Q: The target is a YARHG domain-containing protein from Methyloligella: MQAYVTTAVAYALLLGTTVLATADMLKYDGMCAMGLASGKTIQTNCNISEEIAGMHYCFGSEEAKAKFMETPEPNIAKAEKFYQSLE

The starting antibody Fv, numbered sequentially along each chain, is: VH: EVQLVESGGGLVQPGGSLRLSCAASGFTFDDYSMHWVRQAPGKGLEWVASIFAFIGFISYADSVKGRFTISADTSKNTAYLQMNSLRAEDTAVYYCARAEWEDDDDDDDDISYFFDYWGQGTLVTVSS VL: DIQMTQSPSSLSASVGDRVTITCRASQSKSSNLAWYQQKPGKAPKLLIYSISNLYSGVPSRFSGSRSGTDFTLTISSLQPEDFATYYCQQSSRGIYTFGQGTKVEIK

A model of the two together, with the target as the first chain:
Amino acid sequence: MQAYVTTAVAYALLLGTTVLATADMLKYDGMCAMGLASGKTIQTNCNISEEIAGMHYCFGSEEAKAKFMETPEPNIAKAEKFYQSLE
Amino acid sequence: EVQLVESGGGLVQPGGSLRLSCAASGFTFDDYSMHWVRQAPGKGLEWVASIFAFIGFISYADSVKGRFTISADTSKNTAYLQMNSLRAEDTAVYYCARAEWEDDDDDDDDISYFFDYWGQGTLVTVSS
Amino acid sequence: DIQMTQSPSSLSASVGDRVTITCRASQSKSSNLAWYQQKPGKAPKLLIYSISNLYSGVPSRFSGSRSGTDFTLTISSLQPEDFATYYCQQSSRGIYTFGQGTKVEIK
Repeated sequence: MQAYVTTAVAYALLLGTTVLATADMLKYDGMCAMGLASGKTIQTNCNISEEIAGMHYCFGSEEAKAKFMETPEPNIAKAEKFYQSLE
Repeated sequence: EVQLVESGGGLVQPGGSLRLSCAASGFTFDDYSMHWVRQAPGKGLEWVASIFAFIGFISYADSVKGRFTISADTSKNTAYLQMNSLRAEDTAVYYCARAEWEDDDDDDDDISYFFDYWGQGTLVTVSS
Repeated sequence: DIQMTQSPSSLSASVGDRVTITCRASQSKSSNLAWYQQKPGKAPKLLIYSISNLYSGVPSRFSGSRSGTDFTLTISSLQPEDFATYYCQQSSRGIYTFGQGTKVEIK
């Protein structure tokens, strides 16, 4: 309930600019993308997010989002590499 | 050795279209972002667009948004610039460049980007 | 969003002179600045990255430094092959910006 409500609110807030997305459009199962880029697993409620290439990237804070988006390419590469290593 | 070879430049009328290609070799294409940087005759460098093909992260300069589309074919190690609704002010040499970045040991805020390899350029002339 | 103001727009100098070129950024960024050299009819080439790091094969007479939002390229003893146009560059949030260039001419 809480995860779906949070996801629906985040997607509803994005409806003015994006197509309504399902939960499987979340990158990294809703973990903080900047956390993953730094080698940490931090769960979020995805209240703070950014859409990149059709996927929703979640953040634990506005500060984490700003840091991630300042230099997206290396941060995406690091987050992806670390997330794959968890599987 | 790293090589970038641009092609597709030429003479085109205002309102016309051209497609530029940047054939890359000597490196893992998806590990870098690929860029178009242009230079009008007698003028300075102007960044145009970038693509990080790893996940399709794309950026454009305001001057070309809605008219230019950057893309990549990773199976061919090639970046493209589709230029539509061309104007006289788009006349320039178009360079392809590879960006590398350097990360700080302790802090991601200190990531620095730089263009370490450039192609020879291809001339686009927009004229009646 | 970054605006780069480069000065001077041109300068004349003699072989052996110390040359200084300044790039002022509209935003304070810690290490995200590079310098390029471009000769007529040629692609730019990287000289310095991350403010002060010499790229491979670049002569040690080139150096870079920072004071606040002012970034400086210095050529300690100008050589005949250094007559060129020089550009600074920064990036932020996926957007890349060059200074307008400094042409270094023989006196």

A: Every structure and outcome here is a computed prediction, and none comes from an experiment.

Q: In heavy-chain CDR-H3, H:Asp108 has no steady target contact. Is the H:D108E variant likely to gain or lose affinity?

A: Likely neither. The longer glutamate forms a salt bridge with the target's Lys67, apparently to little benefit. The starting design remains the parent, the running best that only an improvement replaces.

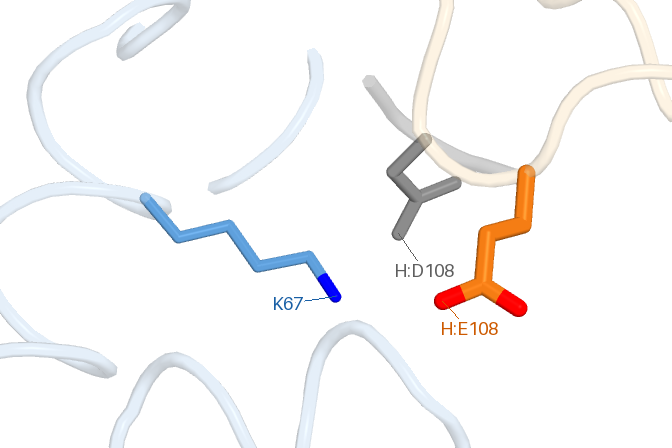
H:D108E near target Lys67, with the old binder laid onto the new pose, the old side chain gray, the new one orange and target residues blue. The close-ups each come from a single predicted structure, whose polar contacts are dashed; the text follows the consensus of the predictions, so the two can differ.

Q: H:Phe54, in CDR-H2, packs against the target's helical Ile76 and Glu80. Does H:F54L tighten or loosen the modelled complex?

A: It tightens it, and becomes the parent. Leucine touches Ala77 and Glu80, while H:Phe52 gains Ala77, H:Ile55 gains Glu80 and H:Phe57 gains Ile76. Removing the bulky ring may let the whole loop settle against the helix.

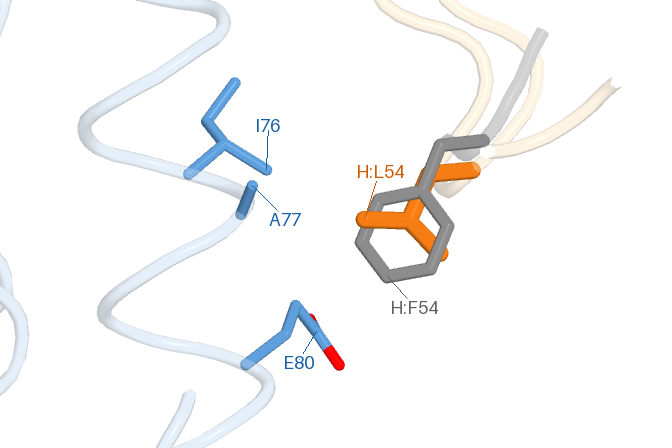
H:F54L with target Ile76, Ala77 and Glu80.

Q: H:Asp103, in CDR-H3, forms a salt bridge with target Lys78. Is H:D103N expected to keep, gain or lose binding?

A: Likely to keep it. Neutral asparagine only grazes Lys78, so the bridge seems to contribute little.

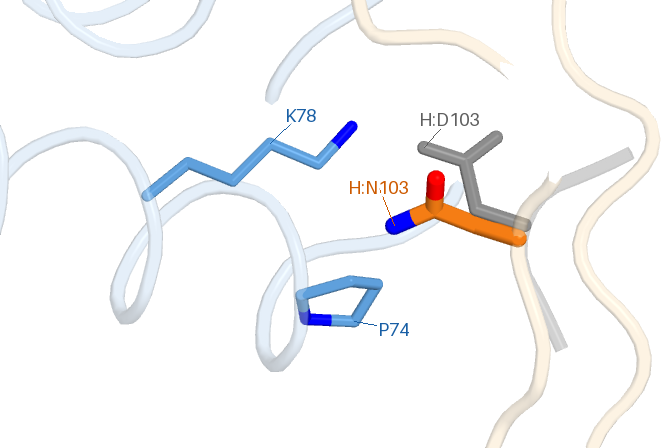
H:D103N with target Pro74 and Lys78.

Q: In light-chain CDR-L3, L:Arg93 rests on target Glu70, their backbones hydrogen-bonded. How does L:R93Y fare against the parent?

A: It is predicted to fare worse. Tyrosine keeps the backbone bond and touches Met69 and Glu70, but L:Ser92 loses its hydrogen bond to Glu70. That loss, or removing a positive charge beside an acid, may be responsible.

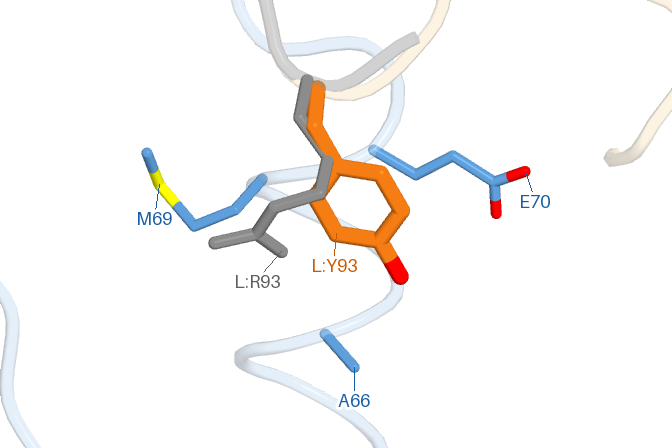
L:R93Y with target Ala66, Met69 and Glu70.

Q: H:Asp109, in CDR-H3, has a salt bridge to target Lys67. Is H:D109N likely to raise or lower affinity?

A: Predicted affinity holds. Asparagine still lies against Lys67, suggesting that the charge is dispensable.

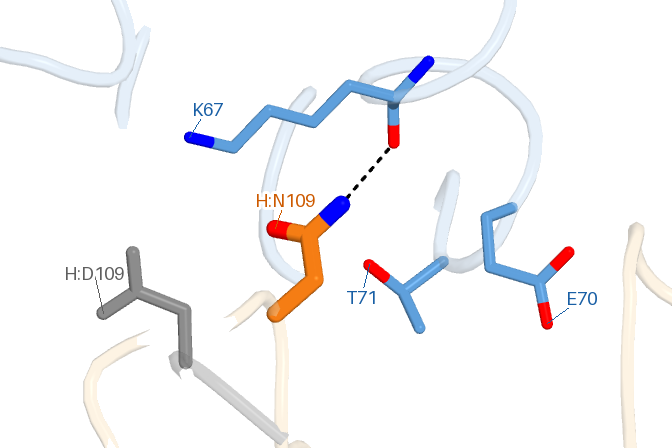
H:D109N with target Lys67, Glu70 and Thr71.

Q: H:Tyr113, also in CDR-H3, contacts target Thr71, Glu73 and Pro74, and hydrogen-bonds to Glu73. In the model, does H:Y113Q tighten or loosen the complex?

A: It tightens it, giving a new parent. Glutamine keeps the hydrogen bond and the packing on Thr71 and Pro74. H:Trp101 picks up Ala77 as H:Leu54 lets go of it. A slimmer side chain probably fits this spot more easily.

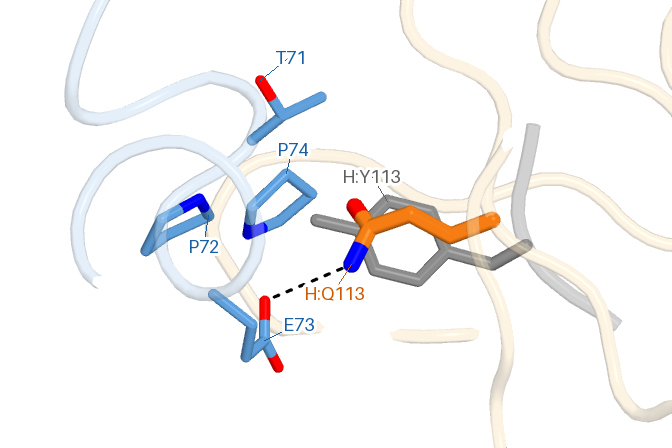
H:Y113Q with target Thr71, Pro72, Glu73 and Pro74.

Q: H:Gln113 now supplies that hydrogen bond to Glu73. Is H:Q113E expected to keep, gain or lose binding?

A: Likely to lose binding. Glutamate still touches Thr71 and Pro74, but brings a negative charge close to Glu73. Repulsion probably outweighs the new hydrogen bonds from H:Ser33 and H:Ser50 to Glu73. H:Ile55 also loses Glu80.

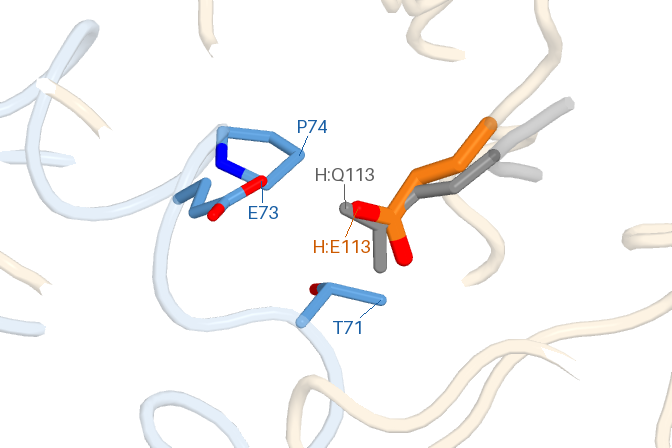
H:Q113E with target Thr71, Glu73 and Pro74.

Q: In this parent, H:Asp108 just brushes target Lys67. How does H:D108Q compare?

A: About equally, by prediction. Glutamine is just as marginal a contact, so this position seems to matter little.

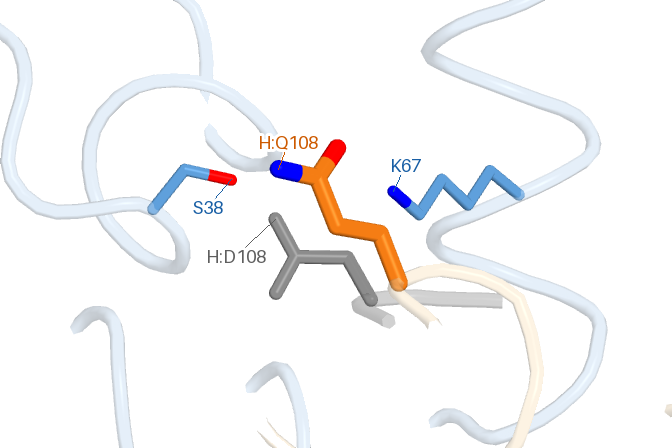
H:D108Q with target Ser38 and Lys67.

Q: H:Asp103 still pairs with target Lys78. Is H:D103E likely to gain or lose affinity?

A: Likely neither. Glutamate touches Lys78 without a salt bridge, and H:Gln113 loses Thr71. Once more the bridge appears optional.

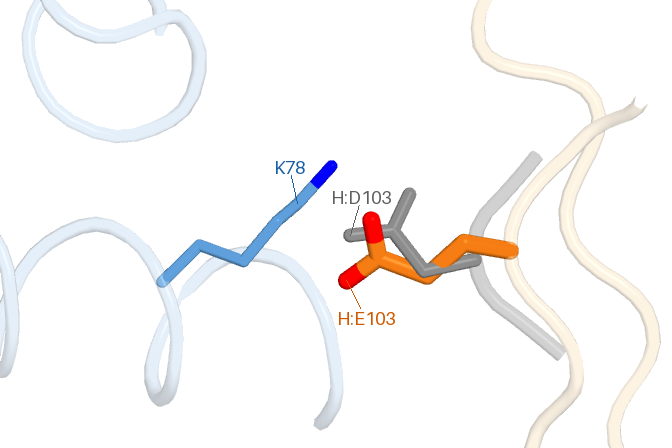
H:D103E with target Lys78.

Q: L:Ser91, in CDR-L3, scarcely reaches target Glu70. Does L:S91H tighten or loosen the computed complex?

A: It loosens it. Histidine only skims Glu70 and Thr71, and H:Gln113 loses Thr71. The ring may crowd its neighbours, though the contacts offer no clear explanation.

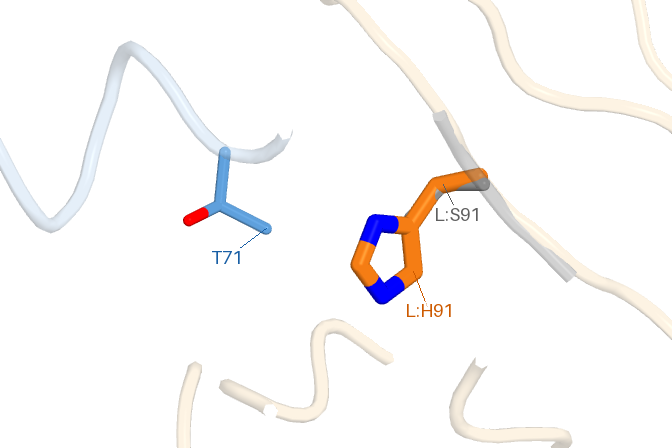
L:S91H with target Thr71.

Q: L:Gly94, in the same loop, lightly touches target Glu70, Pro72 and Glu73. Is L:G94D expected to keep, gain or lose binding?

A: Likely to lose a great deal. Aspartate presses on Pro72 and Glu73, putting like charges together. H:Ser33 gains a hydrogen bond to Glu73, but H:Phe52 loses Ile76 and Ala77, and H:Leu54 loses Glu80. Repulsion and added bulk plausibly shift the helix away from CDR-H2.

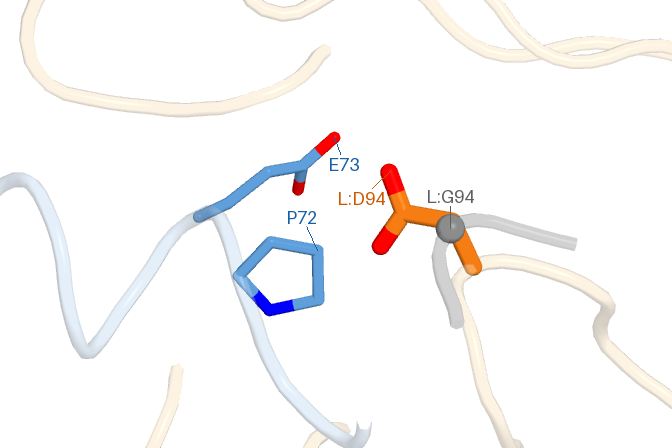
L:G94D with target Pro72 and Glu73.

Q: L:Tyr96, in CDR-L3, hydrogen-bonds to target Glu73. How does L:Y96Q fare against the parent?

A: Far worse in the model. Glutamine makes no lasting target contact. Although H:Ser33 now touches Glu73, H:Gln113 loses Thr71 and Pro74, and H:Ile55 loses Glu80. Tyrosine's reach and rigidity seem necessary to hold Glu73.

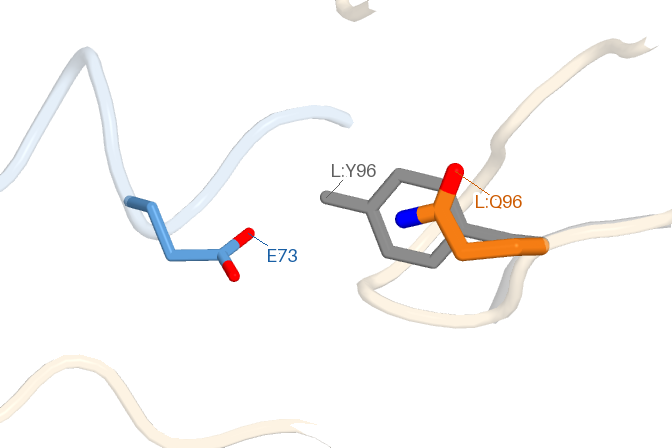
L:Y96Q with target Glu73.

Q: H:Gln113 lies against target Thr71 and Pro74 and hydrogen-bonds to Glu73. Is H:Q113L likely to gain or lose affinity?

A: Affinity probably holds, and glutamine stays. Leucine packs against all three without a hydrogen bond. Taken with tyrosine and glutamate, this suggests that moderate size and lack of charge matter more here than the bond.

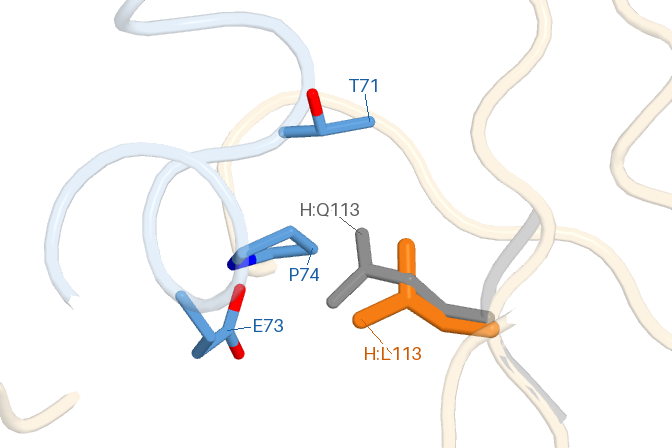
H:Q113L with target Thr71, Glu73 and Pro74.

Q: H:Phe52, in CDR-H2, covers target Glu73, Ile76 and Ala77. Does H:F52V tighten or loosen the modelled complex?

A: It loosens it sharply. No reliable pose emerges, so the new contacts are unknown. Valine is presumably too small to span the helix surface that the ring covers.

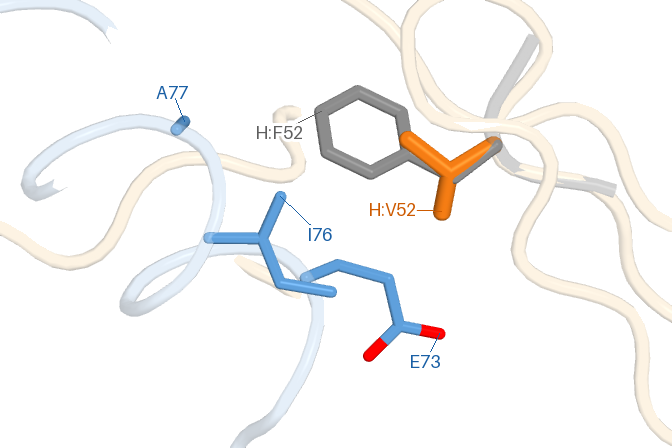
H:F52V laid onto the parent's pose, with target Glu73, Ile76 and Ala77.

Q: L:Lys29, in CDR-L1, pairs with target Glu70 in the starting design but has no stable contact in this parent. Is L:K29R expected to keep, gain or lose binding?

A: Likely to keep it. Arginine finds no steady partner either, which probably explains the tie.

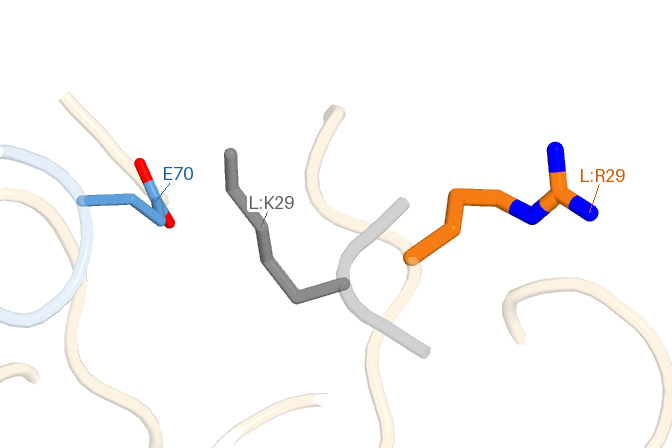
L:K29R with target Glu70.

Q: H:Ile55, in CDR-H2, sits against target Ile76 and Glu80. How does H:I55V compare with the parent?

A: It is predicted to fare better, and becomes the parent. Valine touches the same two residues. Shedding a methyl group may ease the fit, but the contacts do not show why.

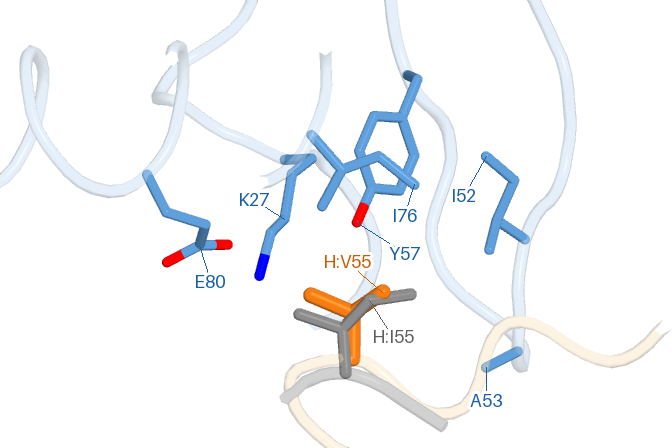
H:I55V with target Lys27, Ile52, Ala53, Tyr57, Ile76 and Glu80.

Q: Next door, H:Leu54 rests on target Glu80. Is H:L54G likely to gain or lose affinity?

A: Likely to lose affinity. Glycine has no steady target contact, and H:Trp101 loses Glu73. Since leucine also beats phenylalanine, the position seems to suit a medium-sized side chain.

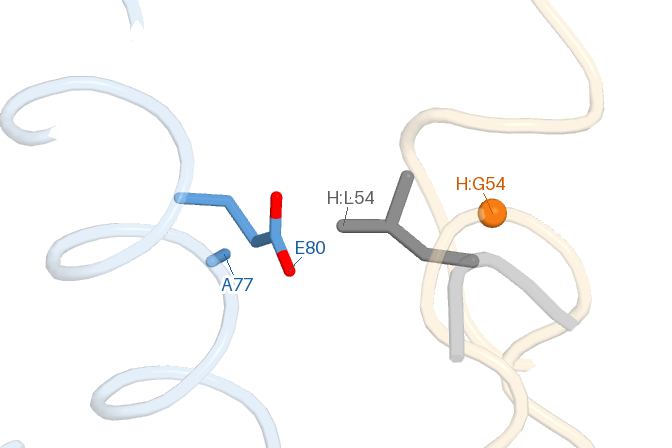
H:L54G with target Ala77 and Glu80.

Q: Which design is best overall?

A: The one carrying H:F54L, H:Y113Q and H:I55V, predicted to bind far better than the start, with a confidently modelled interface: VH: EVQLVESGGGLVQPGGSLRLSCAASGFTFDDYSMHWVRQAPGKGLEWVASIFALVGFISYADSVKGRFTISADTSKNTAYLQMNSLRAEDTAVYYCARAEWEDDDDDDDDISQFFDYWGQGTLVTVSS VL: DIQMTQSPSSLSASVGDRVTITCRASQSKSSNLAWYQQKPGKAPKLLIYSISNLYSGVPSRFSGSRSGTDFTLTISSLQPEDFATYYCQQSSRGIYTFGQGTKVEIK

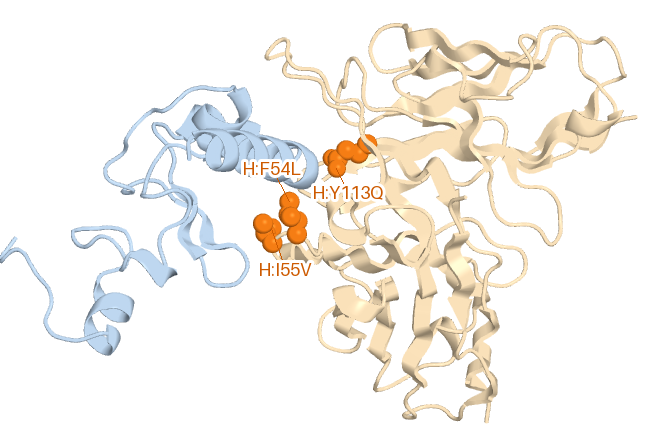
The whole final complex, with the target pale blue, the binder pale orange and side chains that differ from the start as orange spheres.

Q: What does this target want from a binder?

A: The predictions favor close packing along the target's Glu70 to Glu80 stretch, with uncharged partners around Glu73. In CDR-H2, that means a large ring at H:Phe52, a medium hydrophobic side chain at H:Leu54 and a compact one at H:Val55. H:Phe57, H:Trp101 and H:Ile111 add packing, though no swap tests them.

Around Glu73, the model prefers the hydrogen bond from L:Tyr96, glutamine or leucine at H:113, and glycine over aspartate at L:94. Near Glu70, it favors keeping L:Ser91 small and retaining L:Arg93, with L:Ser92 supplying a hydrogen bond. Salt bridges to Lys67 and Lys78 make little predicted difference.

The swaps to avoid are those that put an acid beside Glu73, shrink H:Phe52 or L:Tyr96, or strip the side chain from H:Leu54.